Designing a minibinder for NAD(P)H-dependent oxidoreductase subunit E

The target is NAD(P)H-dependent oxidoreductase subunit E, or possibly one domain of it: MTVLSEHILEEIRDLPSKFPQPRSAVMPALDLAQEELGHLTPEAMTEVAHELQLDPGYVEGVATFYTLFHLAPTGKHRFYVCTNLSCMLRGADDVVARLKSEIGVHEPGEVSKDGLFSYEEVECLGACEYAPMCRVDHAYHYDLTPDSIARLVAERRNGGSAVAAPKKARAPRKRKADA

The site is a surface of helices and loops, with nonpolar and aromatic side chains flanked by charged ones. A 66-residue minibinder meets it mainly through its second helix.

The starting design is: SRERLRMLQENLSQVRQILIRLRARLRRLQRNPGSARTRREIAAVKYAIDMHELEVDFLKYKIRNV

Co-folded model of the target and the binder:
């Protein structure tokens, strides 16, 4: 028996025709699976891959690459930090060390004590010439230093995350209006 | 709603800018493809391009269905 309902599998099966290239159905398919199950499991991702006629490793790679998808319980704010060789030569390890210290974790995937943070180490985020870089709350941050990633943590601890940015233009956001 | 549409459109713009940079990087790397290190970096950049192309298509799909 599959972990995804037949209705969801049928919706996934119909998705490729809605895209200029059929494999582009992978993100909406994973989104449907996550909506049904609450998070993505290896079994669910294998079922998605089967329905889309894609390699399961490819589907898992997509699911792992984007903060939209939850493969396990995570912090509210999930940092994806580039640690490939080019990024490490530009000091990504110092940035990762500071991030771990600021959020209070020792290993990738670990959730901070307050439940607010976790981080992952990823290979390429597509902007290695601007390394060290990370993605958090659907926004990219470039030319990171230990101090700048600490500020990203502090902003989100105070409730000022990019996701929580004003939903519509608020005319007066004068300074001194600390959260 | 209109606010969700604006957010999706901004995200799409950001991803498109990343793709422009990735494609330029790929072209630079492909001019000197001979070393094993360069071939591995070409593969990594191609993967990143593929991922962001998927994201463009997903964002466009969501915009169509707002």
């Amino acid at each position: 028996m599959t972990v995804l309902s037949e209705h969801i599998l049928e919706e996934i099966r119909d998705l490729p025709s809605k895209f200029p290239q059929p494999r582009s159905a992978v993100m909406p398919a994973l989104d449907l699976a996550q909506e049904e199950l609450g998070h993505l499991t290896p079994e669910a991702m294998t079922e998605v891959a089967h329905e889309l006629q894609l390699d399961p490793g490819y589907v898992e790679g997509v699911a792992t690459f984007y903060t939209l998808f939850h493969l396990a319980p995570t912090g509210k704010h999930r940092f994806y930090v580039c640690t490939n060789l080019s990024c490490m030569l530009r000091g990504a390890d110092d940035v990762v060390a500071r991030l771990k210290s600021e959020i209070g974790v020792h290993e990738p995937g670990e959730v901070s004590k307050d439940g607010l943070f976790s981080y992952e180490e990823v290979e390429c985020l597509g902007a290695c010439e601007y390394a060290p870089m990370c993605r958090v709350d659907h926004a990219y941050h470039y030319d990171l230093t230990p101090d700048s990633i600490a500020r990203l943590v502090a902003e989100r601890r105070n409730g000022g995350s990019a996701v929580a940015a004003p939903k519509k233009a608020r005319a007066p956001r004068k300074r001194k209006a600390d959260a | 709603s209109r606010e969700r549409l604006r957010m999706l459109q901004e995200n799409l713009s950001q991803v498109r800018q990343i793709l422009i940079r990735l494609r330029a990087r790929l072209r630079r790397l492909q001019r000197n493809p001979g070393s094993a290190r360069t071939r591995r970096e070409i593969a990594a950049v191609k993967y990143a391009i593929d991922m962001h192309e998927l994201e463009v298509d997903f964002l466009k799909y969501k915009i169509r269905n707002v």

Every structure and binding effect here comes from computation, not measurement. Each candidate is compared with its parent, the best design up to that point.

1. What does Phe58→Met do, where the binder's second helix rests a ring against target Met27, Pro28, Asp31 and Leu68? The predicted effect is negative. Methionine keeps Met27 and Pro28 but loses the other two, and a new salt bridge from binder Lys62 to target Asp31 does not compensate. A slender chain probably covers this patch less well than a ring.

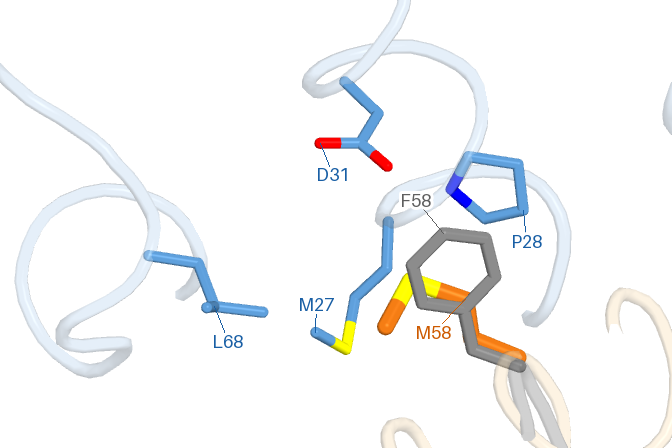
Phe58→Met beside target Met27, Pro28, Asp31 and Leu68, with the old side chain gray, the new one orange and target residues blue. Only one of the repeated predictions is pictured each time, with dashes for its possible hydrogen bonds; the description keeps to bonds found in a majority of the models.

2. Binder Leu54, also in the second helix, nestles among target Arg23, Ser24, Val26, Met27 and Val62; how does Leu54→Asn fare? It is strongly disfavored by the calculation. No reliable binding arrangement emerges, so there are no new contacts to inspect. Asparagine is close to leucine in size, but burying its polar amide in this largely nonpolar pocket is likely costly.

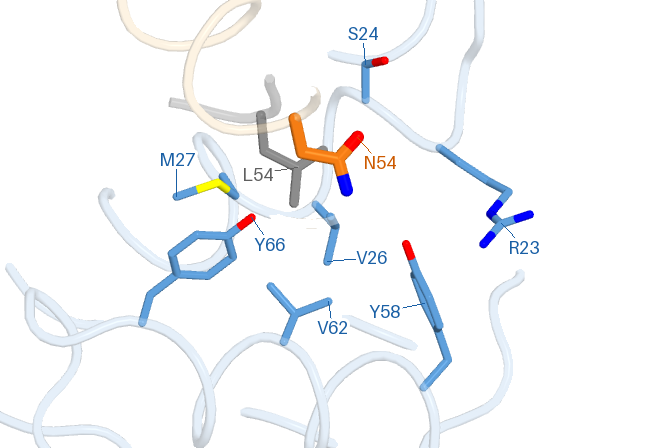
Leu54→Asn amid target Arg23, Ser24, Val26, Met27, Tyr58, Val62 and Tyr66.

3. What follows from Asp57→Thr, at a second-helix residue that lies against target Ser24 and hydrogen-bonds to it? The mutation is computed to be unfavorable. Threonine touches target Phe19 instead, the binder shifts, and its hydrogen bonds to target Tyr58 and Tyr140 disappear. Aspartate's bond to Ser24 may help position the helix.

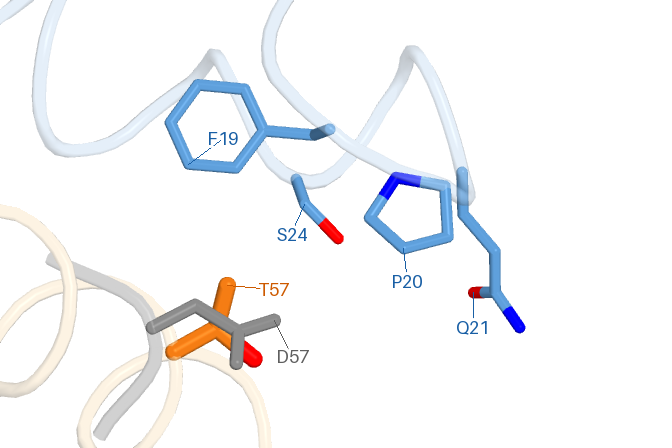
Asp57→Thr near target Phe19, Pro20, Gln21 and Ser24.

4. In the second helix, Ala48 grazes target Cys124 and Gly126, while Glu55 contacts target Tyr66 and forms a salt bridge with Arg135; what comes of Ala48→Leu + Glu55→Met? The predicted effect is strongly positive, and this candidate becomes the parent. Leu48 lies against target Phe65, and Met55 against Met27 and Tyr66. The binder shifts, giving up first-helix contacts with target Gly126, Tyr130 and Tyr140. Added nonpolar packing plausibly outweighs these losses and the salt bridge, though neither mutation can be credited alone.

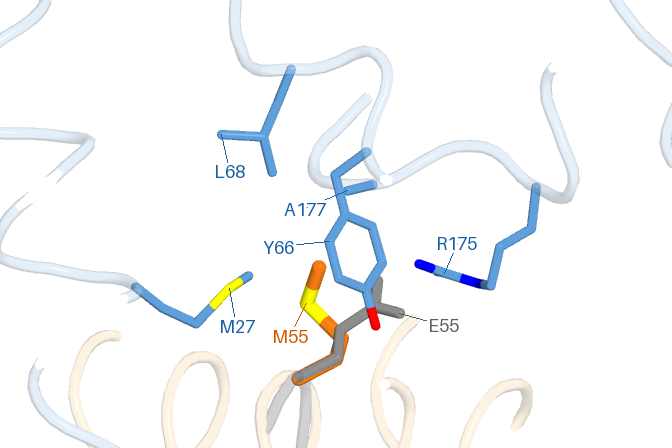
Glu55→Met near target Met27, Tyr66 and Leu68, with the old binder superimposed on the new pose.

5. With binder Met55 now against target Met27 and Tyr66, what is the effect of Met55→Leu? The calculation disfavors it. Leucine touches the same residues, so the contacts offer no clear explanation. Methionine's longer, unbranched chain may simply fit better.

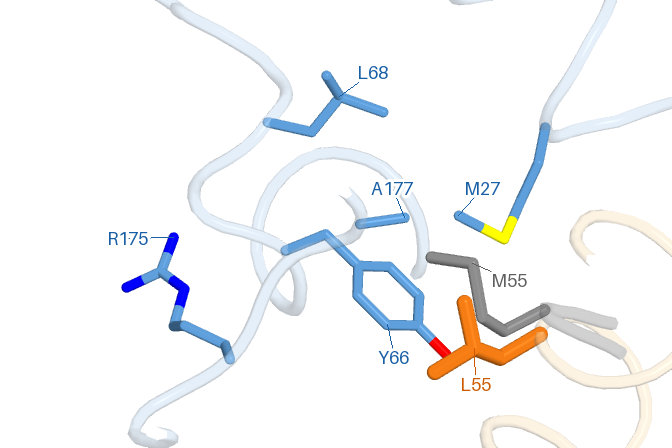
Met55→Leu near target Met27, Tyr66 and Leu68.

6. How does the design respond to Asp50→Met, replacing a second-helix residue that forms a salt bridge with target Arg23 and a hydrogen bond with target Tyr58? The predicted effect is negative. Methionine merely rests against Arg23, and binder Leu54 loses touch with target Val26 and Met27. That loosening of the nearby pocket may matter more than the missing polar bonds.

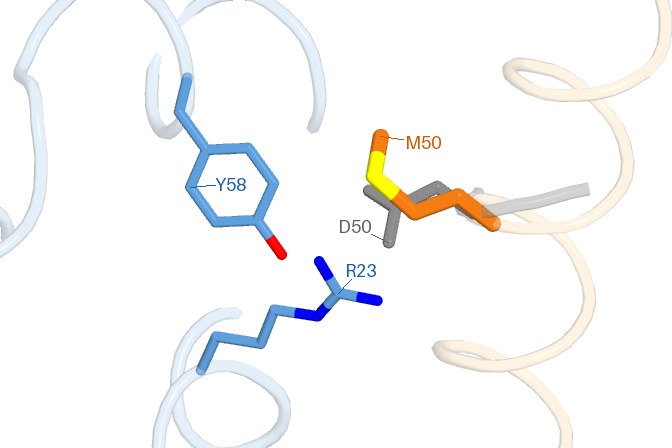
Asp50→Met beside target Arg23 and Tyr58.

7. Ile18, in the binder's first helix, only brushes target Arg175 in the parent; what does Ile18→Val do? The predicted effect is about neutral, and the parent stays. Valine makes no lasting target contact, which suggests that this position contributes little in the present pose.

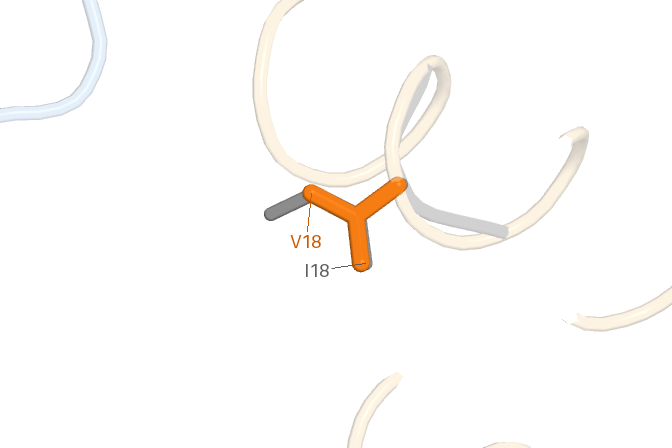
Ile18→Val, with the old binder superimposed on the new pose and no target residue near enough to draw.

8. What about Asn11→Met + Lys62→Arg, where first-helix Asn11 skims target Asp178 and second-helix Lys62 has no consistent partner? The pair is computed to be unfavorable. The binder shifts, bringing its Met11 onto target Leu125 and its Met7 onto target Tyr140, while Arg62 remains unengaged. These added contacts do not account for the decline, and neither mutation can be singled out.

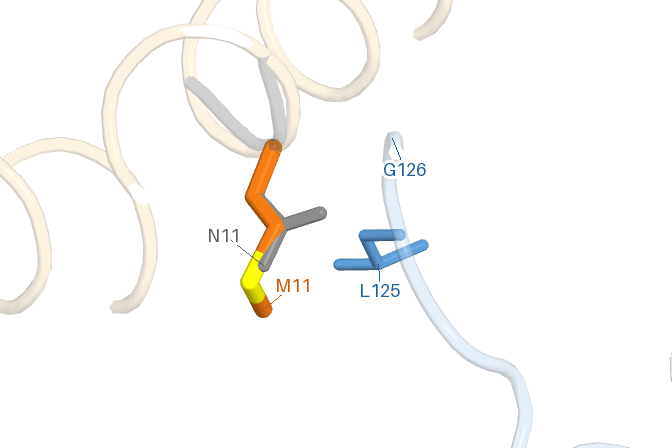
Asn11→Met near target Leu125 and Gly126, with the old binder superimposed on the new pose.

9. Second-helix residues Leu48 and His52 both lean on target Phe65; how does Leu48→Asp + His52→Trp turn out? This candidate is disfavored by the calculation. Trp52 maintains contact with Phe65, but Asp48 hardly reaches it. A short, charged side chain is a poor partner for a nonpolar ring, although the bulky tryptophan could also be responsible.

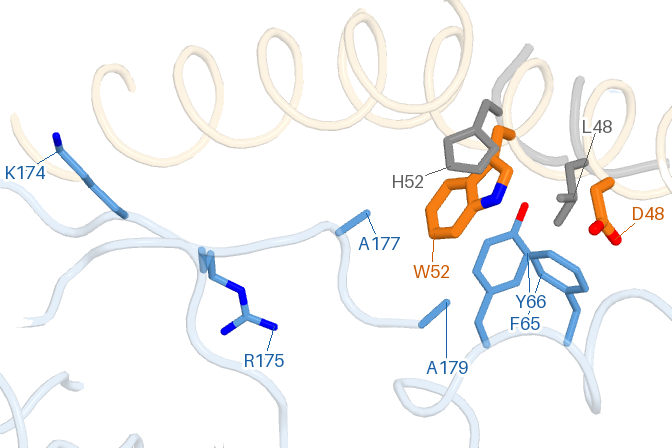
Leu48→Asp + His52→Trp near target Phe65 and Tyr66.

10. What happens with Val15→Trp, at a first-helix position in faint contact with target Arg175? The predicted effect is positive, and the mutation is carried forward in a new parent. Tryptophan reaches target Tyr66, and binder Met51 trades contact with target Tyr58 for packing against Tyr66. The large ring probably bridges a gap that valine cannot, helping to enclose the tyrosine.

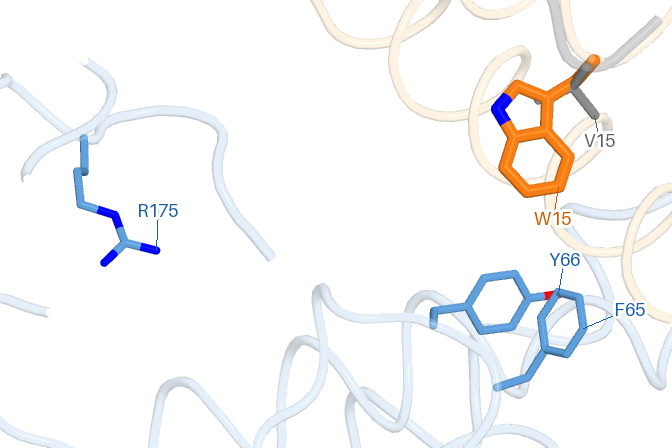
Val15→Trp near target Phe65, Tyr66 and Arg175.

11. In this parent, binder Phe58 covers target Met27, Pro28 and Asp31; what does Phe58→Leu bring? It is computed to be unfavorable. Like methionine before it, leucine retains Met27 and Pro28 while binder Lys62 takes over target Asp31 through a salt bridge. Both results suggest that the patch prefers a broad ring to a smaller nonpolar chain.

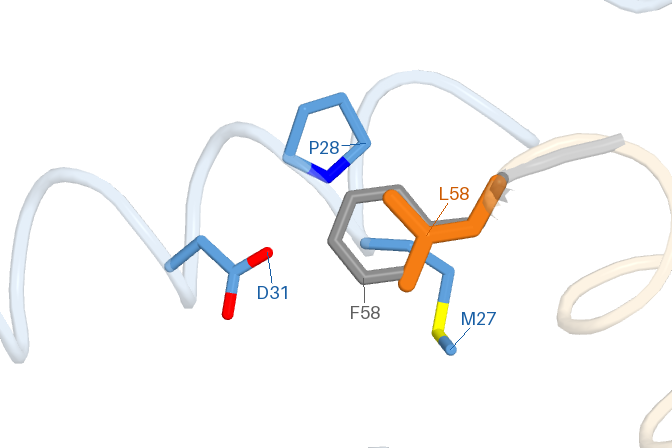
Phe58→Leu beside target Met27, Pro28 and Asp31, with the old binder superimposed on the new pose.

12. How does Leu54→Ile fare in the pocket where the binder's leucine touches target Arg23, Ser24, Val26, Met27 and Val62? The calculation finds little difference, so leucine stays. Isoleucine keeps Ser24, Met27 and Val62 but not the other two. Set beside asparagine, this suggests that nonpolar character matters more here than exact branching.

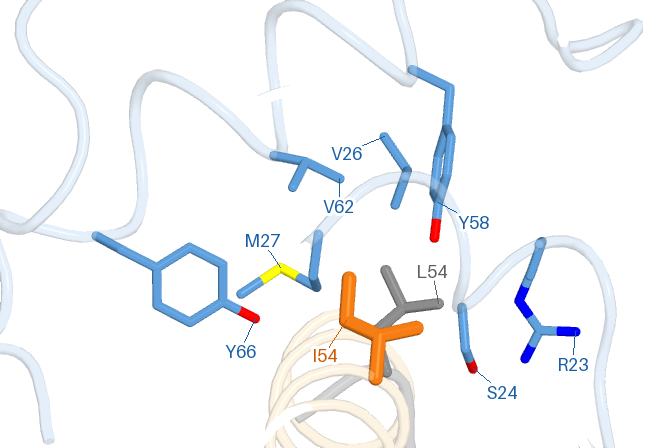
Leu54→Ile amid target Arg23, Ser24, Val26, Met27, Tyr58, Val62 and Tyr66.

13. Second-helix Met51 contacts target Val62, Phe65 and Tyr66, with a backbone hydrogen bond to Tyr66, and Asp57 touches target Phe19 and bonds to Ser24; what results from Met51→Tyr + Asp57→Phe? The predicted effect is strongly negative. The binder adopts a different pose, with Tyr51 against target Met27, Tyr66, Leu68 and Arg135, hydrogen-bonding to the arginine. Phe57 lies on target Phe19 and Pro20, without the Ser24 bond. The rings may be too bulky for the previous arrangement, but their separate effects are unknown.

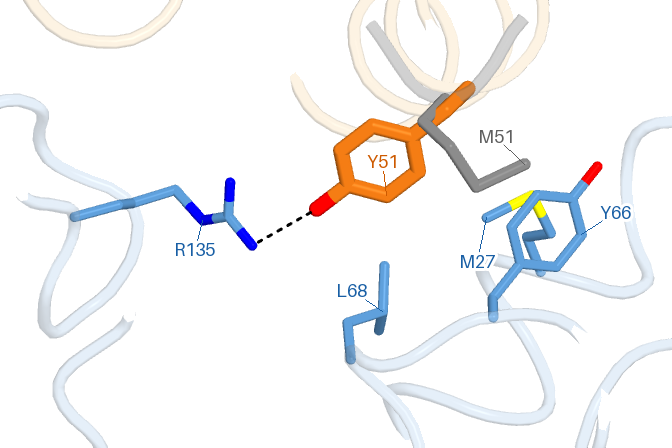
Met51→Tyr near target Met27, Tyr66, Leu68 and Arg135, with the old binder superimposed on the new pose.

14. What does Asp50→Leu do, given the binder aspartate's salt bridge to target Arg23 and hydrogen bond to target Tyr58? It is computed to be roughly neutral, and the parent is retained. The binder shifts and leucine rests against Arg23, so the polar bonds appear dispensable. Unlike methionine in an earlier parent, leucine leaves the pocket contacts of binder Leu54 intact, which may explain the difference.

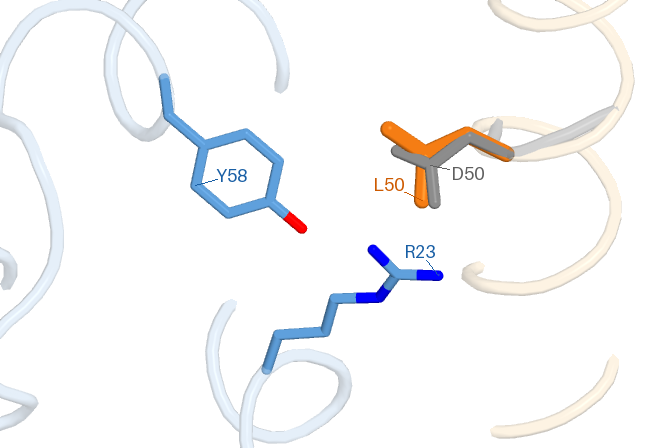
Asp50→Leu beside target Arg23 and Tyr58.

15. Binder Met55 touches target Met27 and Tyr66, and binder Phe58 touches target Met27, Pro28 and Asp31; what is the effect of Met55→Leu + Phe58→Leu? The calculation strongly disfavors the pair. Leu55 keeps both partners, Leu58 loses Asp31, and as the binder shifts, its Trp15 leaves target Tyr66. Each mutation is unfavorable alone, and their costs appear to accumulate.

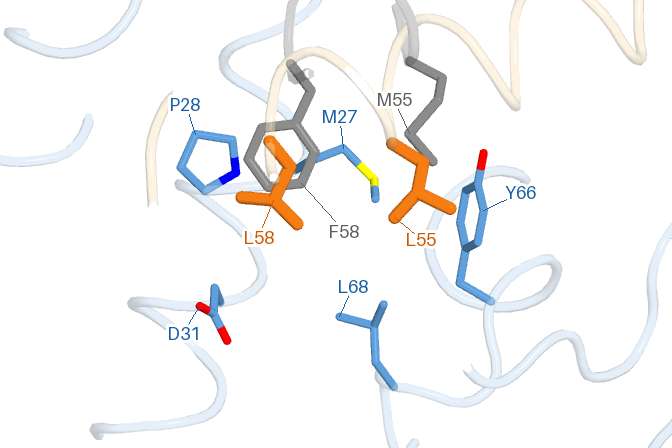
Met55→Leu + Phe58→Leu near target Met27, Pro28, Asp31, Tyr66 and Leu68.

The best design is candidate 10, which carries Val15→Trp + Ala48→Leu + Glu55→Met. It is predicted to bind far better than the starting design, with a confidently modelled interface.

Its sequence is: SRERLRMLQENLSQWRQILIRLRARLRRLQRNPGSARTRREIAAVKYLIDMHELMVDFLKYKIRNV

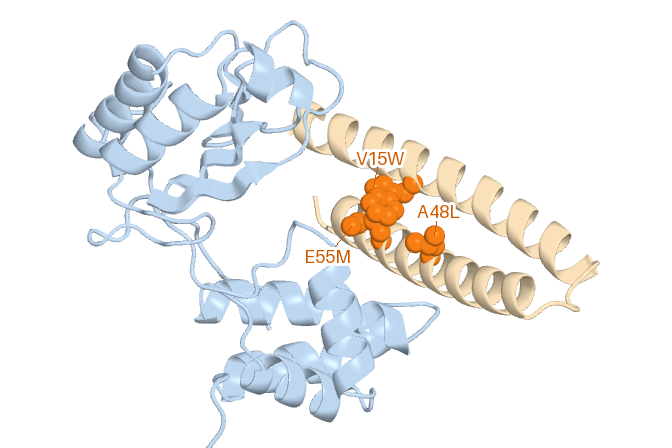
The final complex, with the target pale blue, the binder pale orange and side chains that differ from the start as orange spheres.

The predictions favor a binder whose second helix lays a nonpolar face across target Met27, Val62, Phe65 and Tyr66. On the binder, they favor leucine or isoleucine at 54, phenylalanine at 58, methionine at 55 together with leucine at 48, and tryptophan at 15 reaching target Tyr66 from the first helix. Binder Tyr47 and Met51 add packing on target Phe65, and Tyr61 meets target Lys18 and Phe19, though none of these is varied alone.

At the polar edge, the predictions favor keeping binder Asp57 for its hydrogen bond to target Ser24, while position 50 accepts aspartate or leucine beside target Arg23. They argue against a polar amide at binder position 54, smaller nonpolar chains at 58, leucine at 55, threonine at 57 and methionine at 50. The pairs Met51→Tyr + Asp57→Phe, Leu48→Asp + His52→Trp and Asn11→Met + Lys62→Arg are also disfavored.